# Changes to a nanobody designed against a Daphnia RGS domain-containing protein

Target, an RGS domain-containing protein from Daphnia: MRILNIKSGFLRRRISESPLSTRPQPEEAQKWAESFAVLMASKYGSSLYRAFLLREFSNENLEFWLAVEEYKNSKPQKMAAKAQQIYNDFVAVQASKEVNLDSETRLITLTNVQSNNPDQHVFDRAQRRIQHMMERDSYLRFLQSELFLELVRNERCSASTS

Starting nanobody, numbered sequentially like the target: QVQLVESGGALVQPGGSLRLSCAASGFILRTYKTRWYRQAPGKEREWVAGIRNSNGETKYEDSVKGRFTISRDDARNTVYLQMNSLKPEDTAVYYCAKEGRRGSDPVSTYWGQGTQVTVSS

All structures and outcomes described here were predicted by computation, and none was measured.

## P106I

The predicted grip of the P106I variant on the target neither tightened nor loosened. The starting design could not be placed reliably on the target, and the new Ile106 in CDR3 only grazed target His132 and Arg136, apparently burying too little surface to matter. The starting design remained the parent.

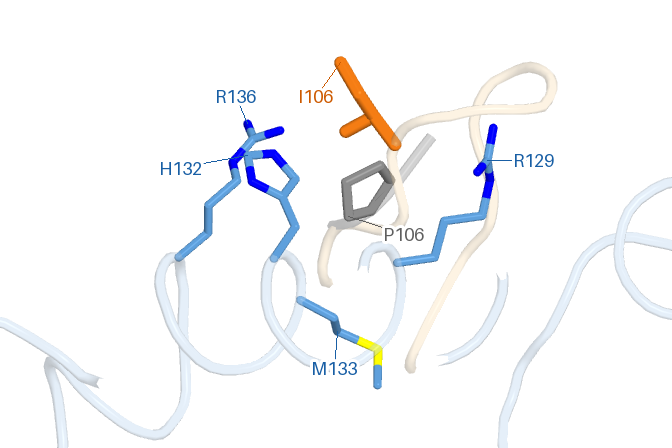
P106I near target Arg129, His132, Met133 and Arg136, with the old side chain gray, the new one orange and target residues blue. Throughout, dashed lines are the polar contacts of just the one model drawn; some don't hold up in repeat predictions, and the text doesn't count them.

## G100M

Predicted binding improved under G100M, and this variant became the parent. The nanobody now took a defined position, yet Met100 in CDR3 made no consistent target contact. Replacing a flexible glycine may have restrained the loop, but the contacts did not explain the gain.

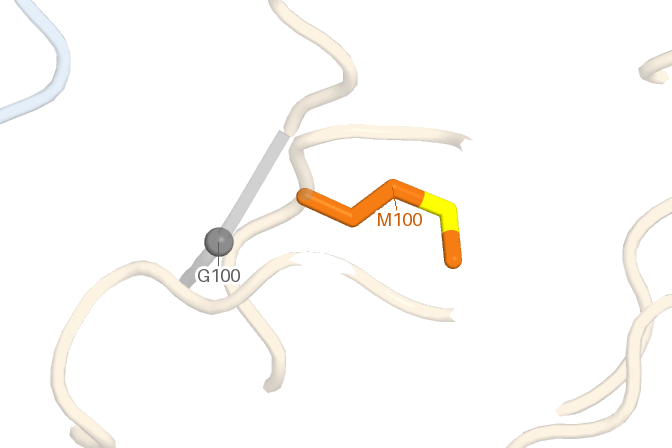
G100M, with the old binder laid onto the new pose and no target residue close enough to draw.

## E57M+V107Y+T109K

Following E57M+V107Y+T109K, the target was expected to be bound far worse than by the parent, which was kept. In the parent, Glu57 lay against target Phe57, Val107 against target Asn100 and Leu101, and Thr109 against target Asp137. The variant had no dependable placement. Larger CDR3 side chains may have crowded this surface, although no single change could be blamed.

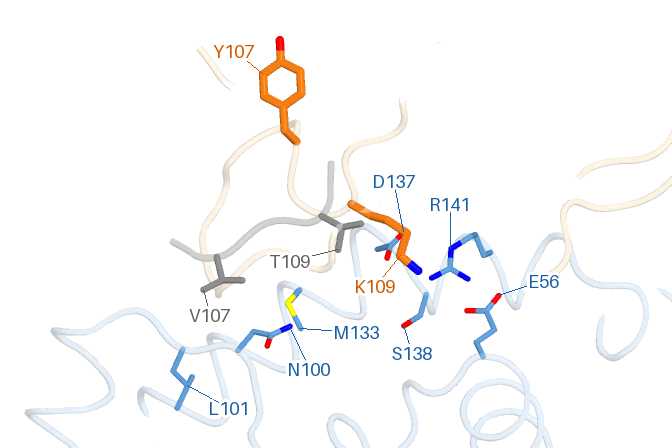
V107Y+T109K laid onto the earlier pose, near target Asn100, Leu101, Met133 and Asp137.

## I51L+E99R

The I51L+E99R variant was predicted to bind worse and was set aside. The parent's Ile51 had only brushed target Phe57, and its Glu99 target Ser58 and Asn100, yet the variant lost a defined binding mode. A long, oppositely charged arginine seemed more disruptive than a conservative leucine, but the changes were not separated.

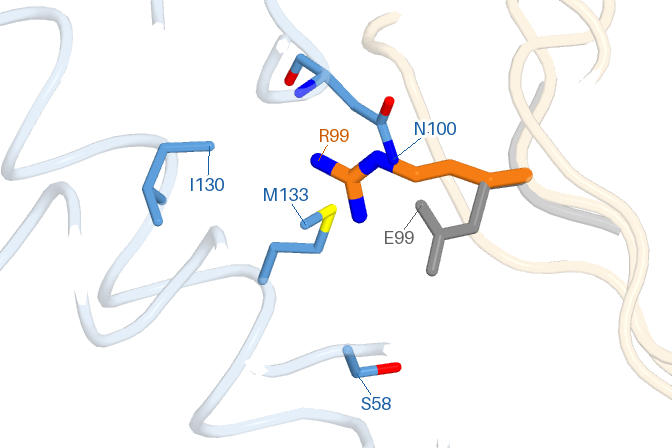
E99R laid onto the earlier pose, near target Ser58, Asn100, Ile130 and Met133.

## R35D+I51F+E57L

With R35D+I51F+E57L, the modelled grip loosened greatly, and the parent stayed. Its Arg35 in CDR1 had formed salt bridges with target Glu56 and Asp137 and a hydrogen bond to target Ser58, despite the nearby positive charge of target Arg141. Aspartate would face those acids with a like charge, which may explain why no reliable complex emerged. The accompanying CDR2 changes, both beside target Phe57, could also have contributed.

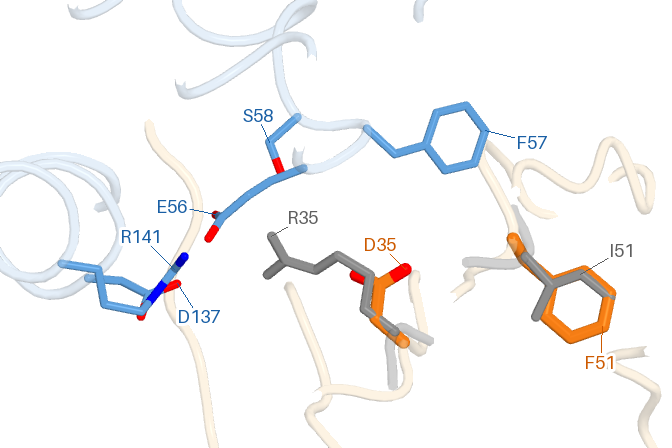
R35D+I51F laid onto the earlier pose, near target Glu56, Phe57, Ser58, Asp137 and Arg141.

## K33R+R52H

Computed binding was impaired under K33R+R52H, and neither change was kept. The parent's Lys33 and Arg52 both paired with target Glu60; the lysine also hydrogen-bonded to the backbone of target Phe57, while the arginine rested against that residue. The variant could not be positioned with confidence. Histidine, short and mostly uncharged, probably replaced arginine poorly, though the bulkier binder Arg33 may also have fitted badly.

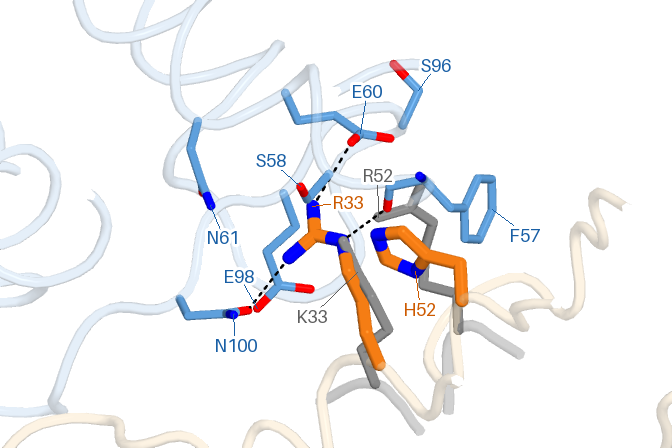
K33R+R52H near target Phe57, Ser58, Glu60 and Asn61.

## S54A+N55Y+E57I

Following S54A+N55Y+E57I, the target was predicted to be bound better, and these CDR2 changes were carried forward. Binder Ser54 had only skimmed target Gln94 and Glu98, and binder Asn55 had no lasting partner. The new Ala54 and Tyr55 both settled against target Gln94, the tyrosine also hydrogen-bonding to it. This plausibly outweighed the losses: binder Ile57 touched target Phe57 more lightly than the glutamate had, and binder Lys59 gave up its hydrogen bond to the backbone of target Leu54.

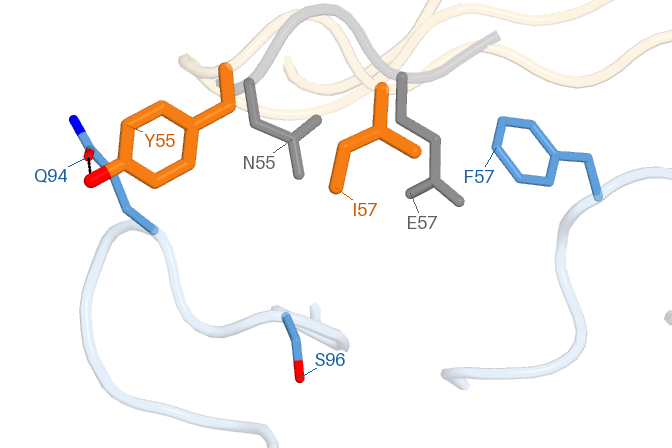
N55Y+E57I near target Phe57, Gln94 and Ser96.

## S108K

The S108K variant was expected to bind far worse and was dropped. Ser108 in CDR3 had lightly touched target Arg136, whereas the lysine found no stable partner. The nanobody shifted, and its Tyr55 no longer lay against target Gln94. A long, positive side chain may have been repelled by the arginine or lacked room.

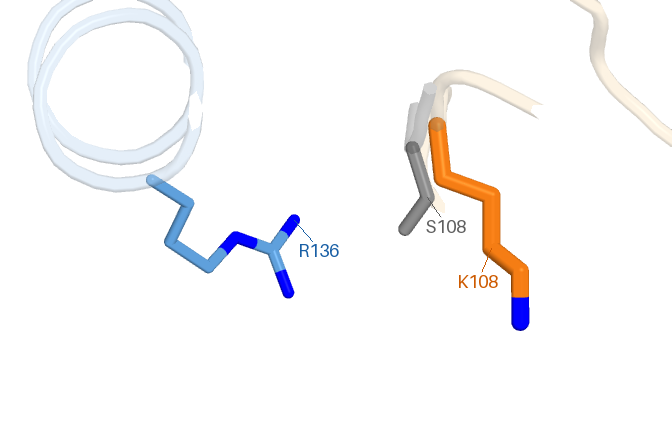
S108K beside target Arg136.

## R52E

The computed grip of the R52E variant loosened sharply, so the parent stood. Binder Arg52 had leaned on target Phe57 and formed a salt bridge with target Glu60; with glutamate there, no trustworthy placement remained. This lone change showed that the position mattered, most likely because attraction to target Glu60 became repulsion.

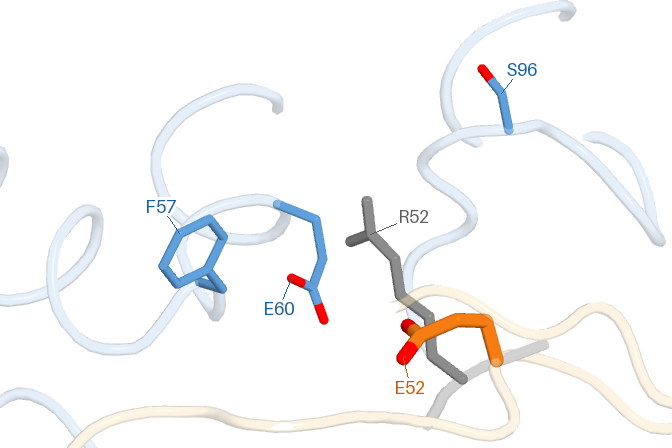
R52E near target Phe57, Glu60 and Ser96.

## G50V+I51M+K59W

Modelled binding was severely impaired under G50V+I51M+K59W, and the variant was discarded. The parent's Lys59 had rested against target Phe57, which its Gly50 and Ile51 only grazed. The variant had no settled orientation. Added bulk around the phenylalanine may have prevented a close fit, but each change's share was unknown.

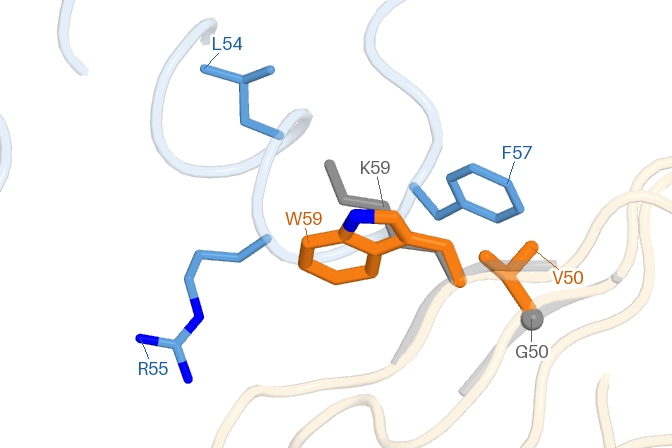
G50V+K59W laid onto the earlier pose, near target Leu54, Arg55 and Phe57.

## Y32I+G56D+S104G

Following Y32I+G56D+S104G, the target was expected to be bound better, making this variant the parent. Tyr32 in CDR1 had contacted target Asn100 and hydrogen-bonded to the backbone of target Leu101; the smaller Ile32 nestled against target Glu98 and Asn100, perhaps suiting that loop better. Binder position 56 had no consistent contact before or after, and S104G removed a faint touch on target Asp102. Elsewhere, binder Lys59 regained its bond to target Leu54, while binder Tyr55 lost its packing against target Gln94. The gain could not be assigned to one change.

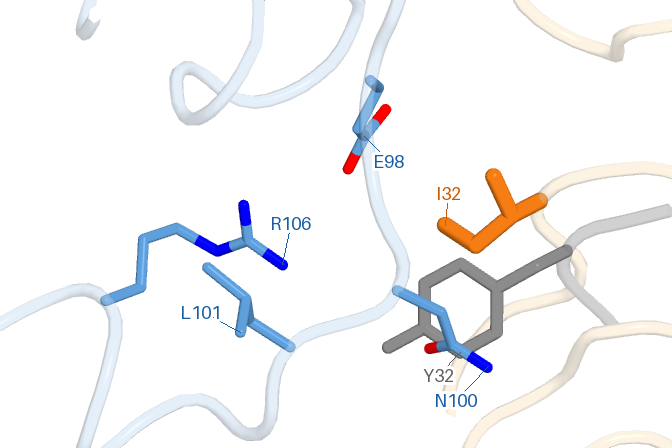
Y32I near target Glu98, Asn100, Leu101 and Arg106.

## T109P

The T109P variant was predicted to bind worse and was not retained. Thr109 in CDR3 had sat against target Asp137, a contact that proline did not maintain. Also lost were binder Arg35's salt bridge with that aspartate and the hydrogen bonds from framework Tyr37 to target Glu56 and from framework Glu44 to the backbone of target Glu146. Proline's constrained backbone may have altered how this whole face met the target.

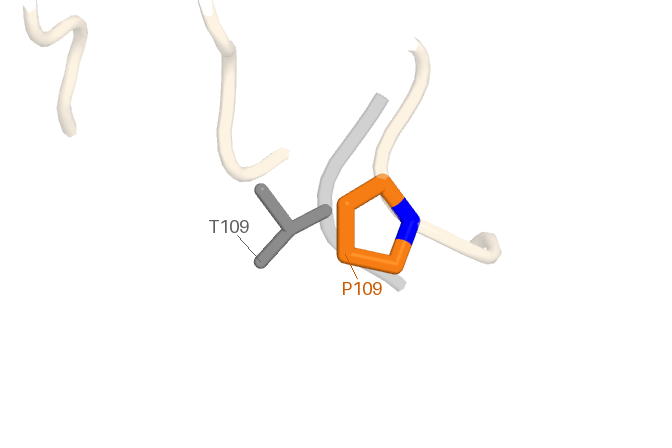
T109P, with the old binder laid onto the new pose and no target residue close enough to draw.

## R52L+K59Y

With R52L+K59Y, the predicted grip loosened greatly, leaving the parent in place. Its Arg52 had paired with target Glu60 and hydrogen-bonded to the backbone of target Ser96, its Lys59 had bonded to the backbone of target Leu54, and both flanked target Phe57. The variant could not be placed reliably. Uncharged replacements apparently could not supply this combination of packing and polar bonding.

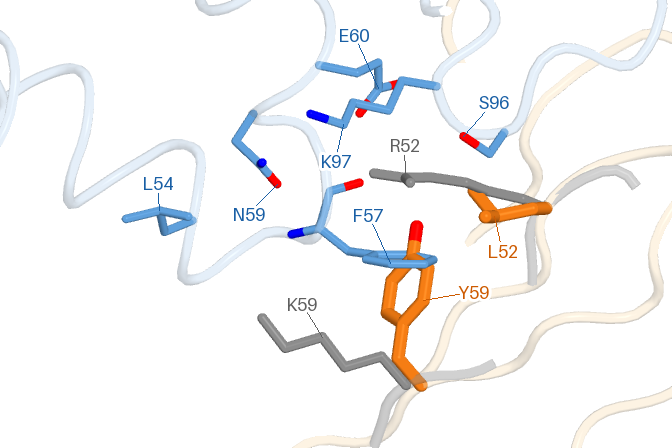
R52L+K59Y laid onto the earlier pose, near target Leu54, Phe57, Glu60 and Ser96.

## R52W+N53H+R101I

Predicted binding was heavily impaired under R52W+N53H+R101I, and the changes were abandoned. Binder Trp52 still met target Phe57 but lacked arginine's bonds to target Glu60 and Ser96, and binder His53 lost a slight contact with target Gln94. In CDR3, Arg101 had lain along target Leu101 and Asp102, hydrogen-bonding to the leucine's backbone, whereas Ile101 merely brushed that loop. Binder Tyr55 gained a bond to the backbone of target Gln94, but binder Arg35, Tyr37 and Lys59 each lost a polar contact. The result fitted a need for Arg52 without isolating it.

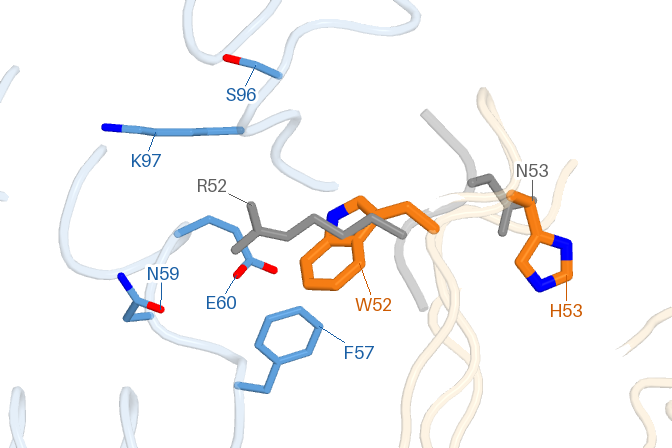
R52W+N53H near target Phe57, Asn59, Glu60, Ser96 and Lys97.

## L29Y+N53Y

The L29Y+N53Y variant was computed to bind better and was adopted. Neither residue at binder position 29 held a target contact, and binder Tyr53 touched target Gln94 as faintly as the asparagine had. Binder Tyr55 gained a hydrogen bond to that glutamine's backbone, while the links from binder Arg35 to target Asp137 and from binder Lys59 to target Leu54 disappeared. These contacts did not clearly account for the improvement.

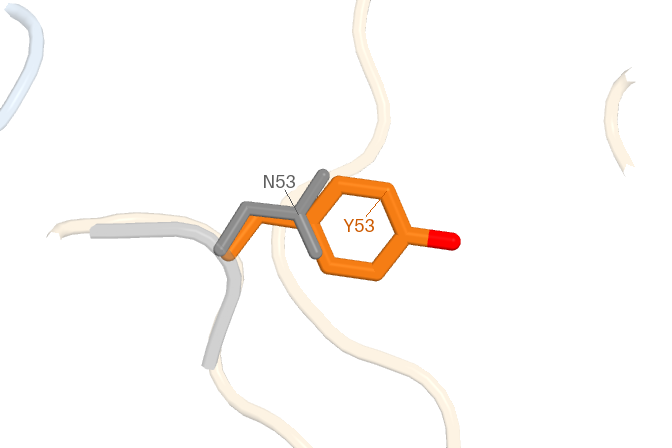
N53Y, with no target residue close enough to draw.

## The resulting design and what the target favored

The best design combined G100M, S54A+N55Y+E57I, Y32I+G56D+S104G and L29Y+N53Y. It had a confidently modelled interface and was predicted to bind far better than the starting nanobody.

Final sequence: QVQLVESGGALVQPGGSLRLSCAASGFIYRTIKTRWYRQAPGKEREWVAGIRYAYDITKYEDSVKGRFTISRDDARNTVYLQMNSLKPEDTAVYYCAKEMRRGGDPVSTYWGQGTQVTVSS

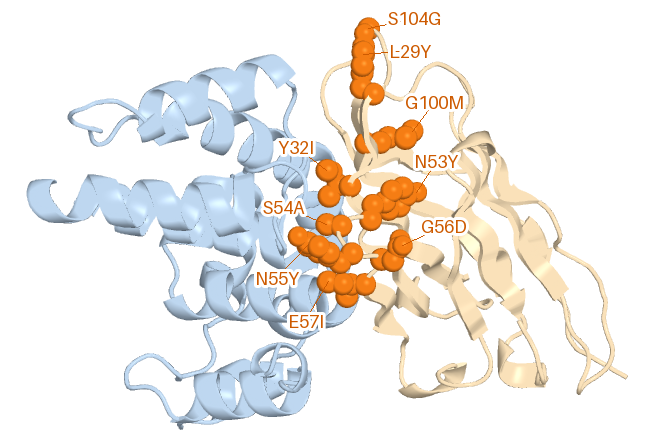
The whole final complex, with the target pale blue, the binder pale orange and side chains that differ from the start as orange spheres.

The predictions favored long, positive binder side chains around target Glu56, Phe57 and Glu60. Binder Lys33 and Arg52 paired with target Glu60, and binder Arg35 with target Glu56, while the binder's Trp47, Arg52 and Lys59 surrounded the phenylalanine. Framework Tyr37, Glu44 and Trp111 extended the interface through hydrogen bonds to target Glu56, Glu146 and Asp137, respectively.

Along the target loop from Val93 to Asp102, the favored design used compact nonpolar side chains at binder Ile32, Ala54 and Val107. These were supported by a salt bridge from binder Arg30 to target Glu98, a hydrogen bond from binder Tyr55 to target Gln94, and bonds from the backbones of binder Met100 and Ser108 to target Asn100.

The predictions disfavored an acid at binder position 52, lysine at 108 and proline at 109, preferring the original arginine, serine and threonine. Less certainly, because the changes came in groups, they argued against other replacements of binder Arg52, charge reversal at binder positions 35 and 99, and extra bulk around target Phe57.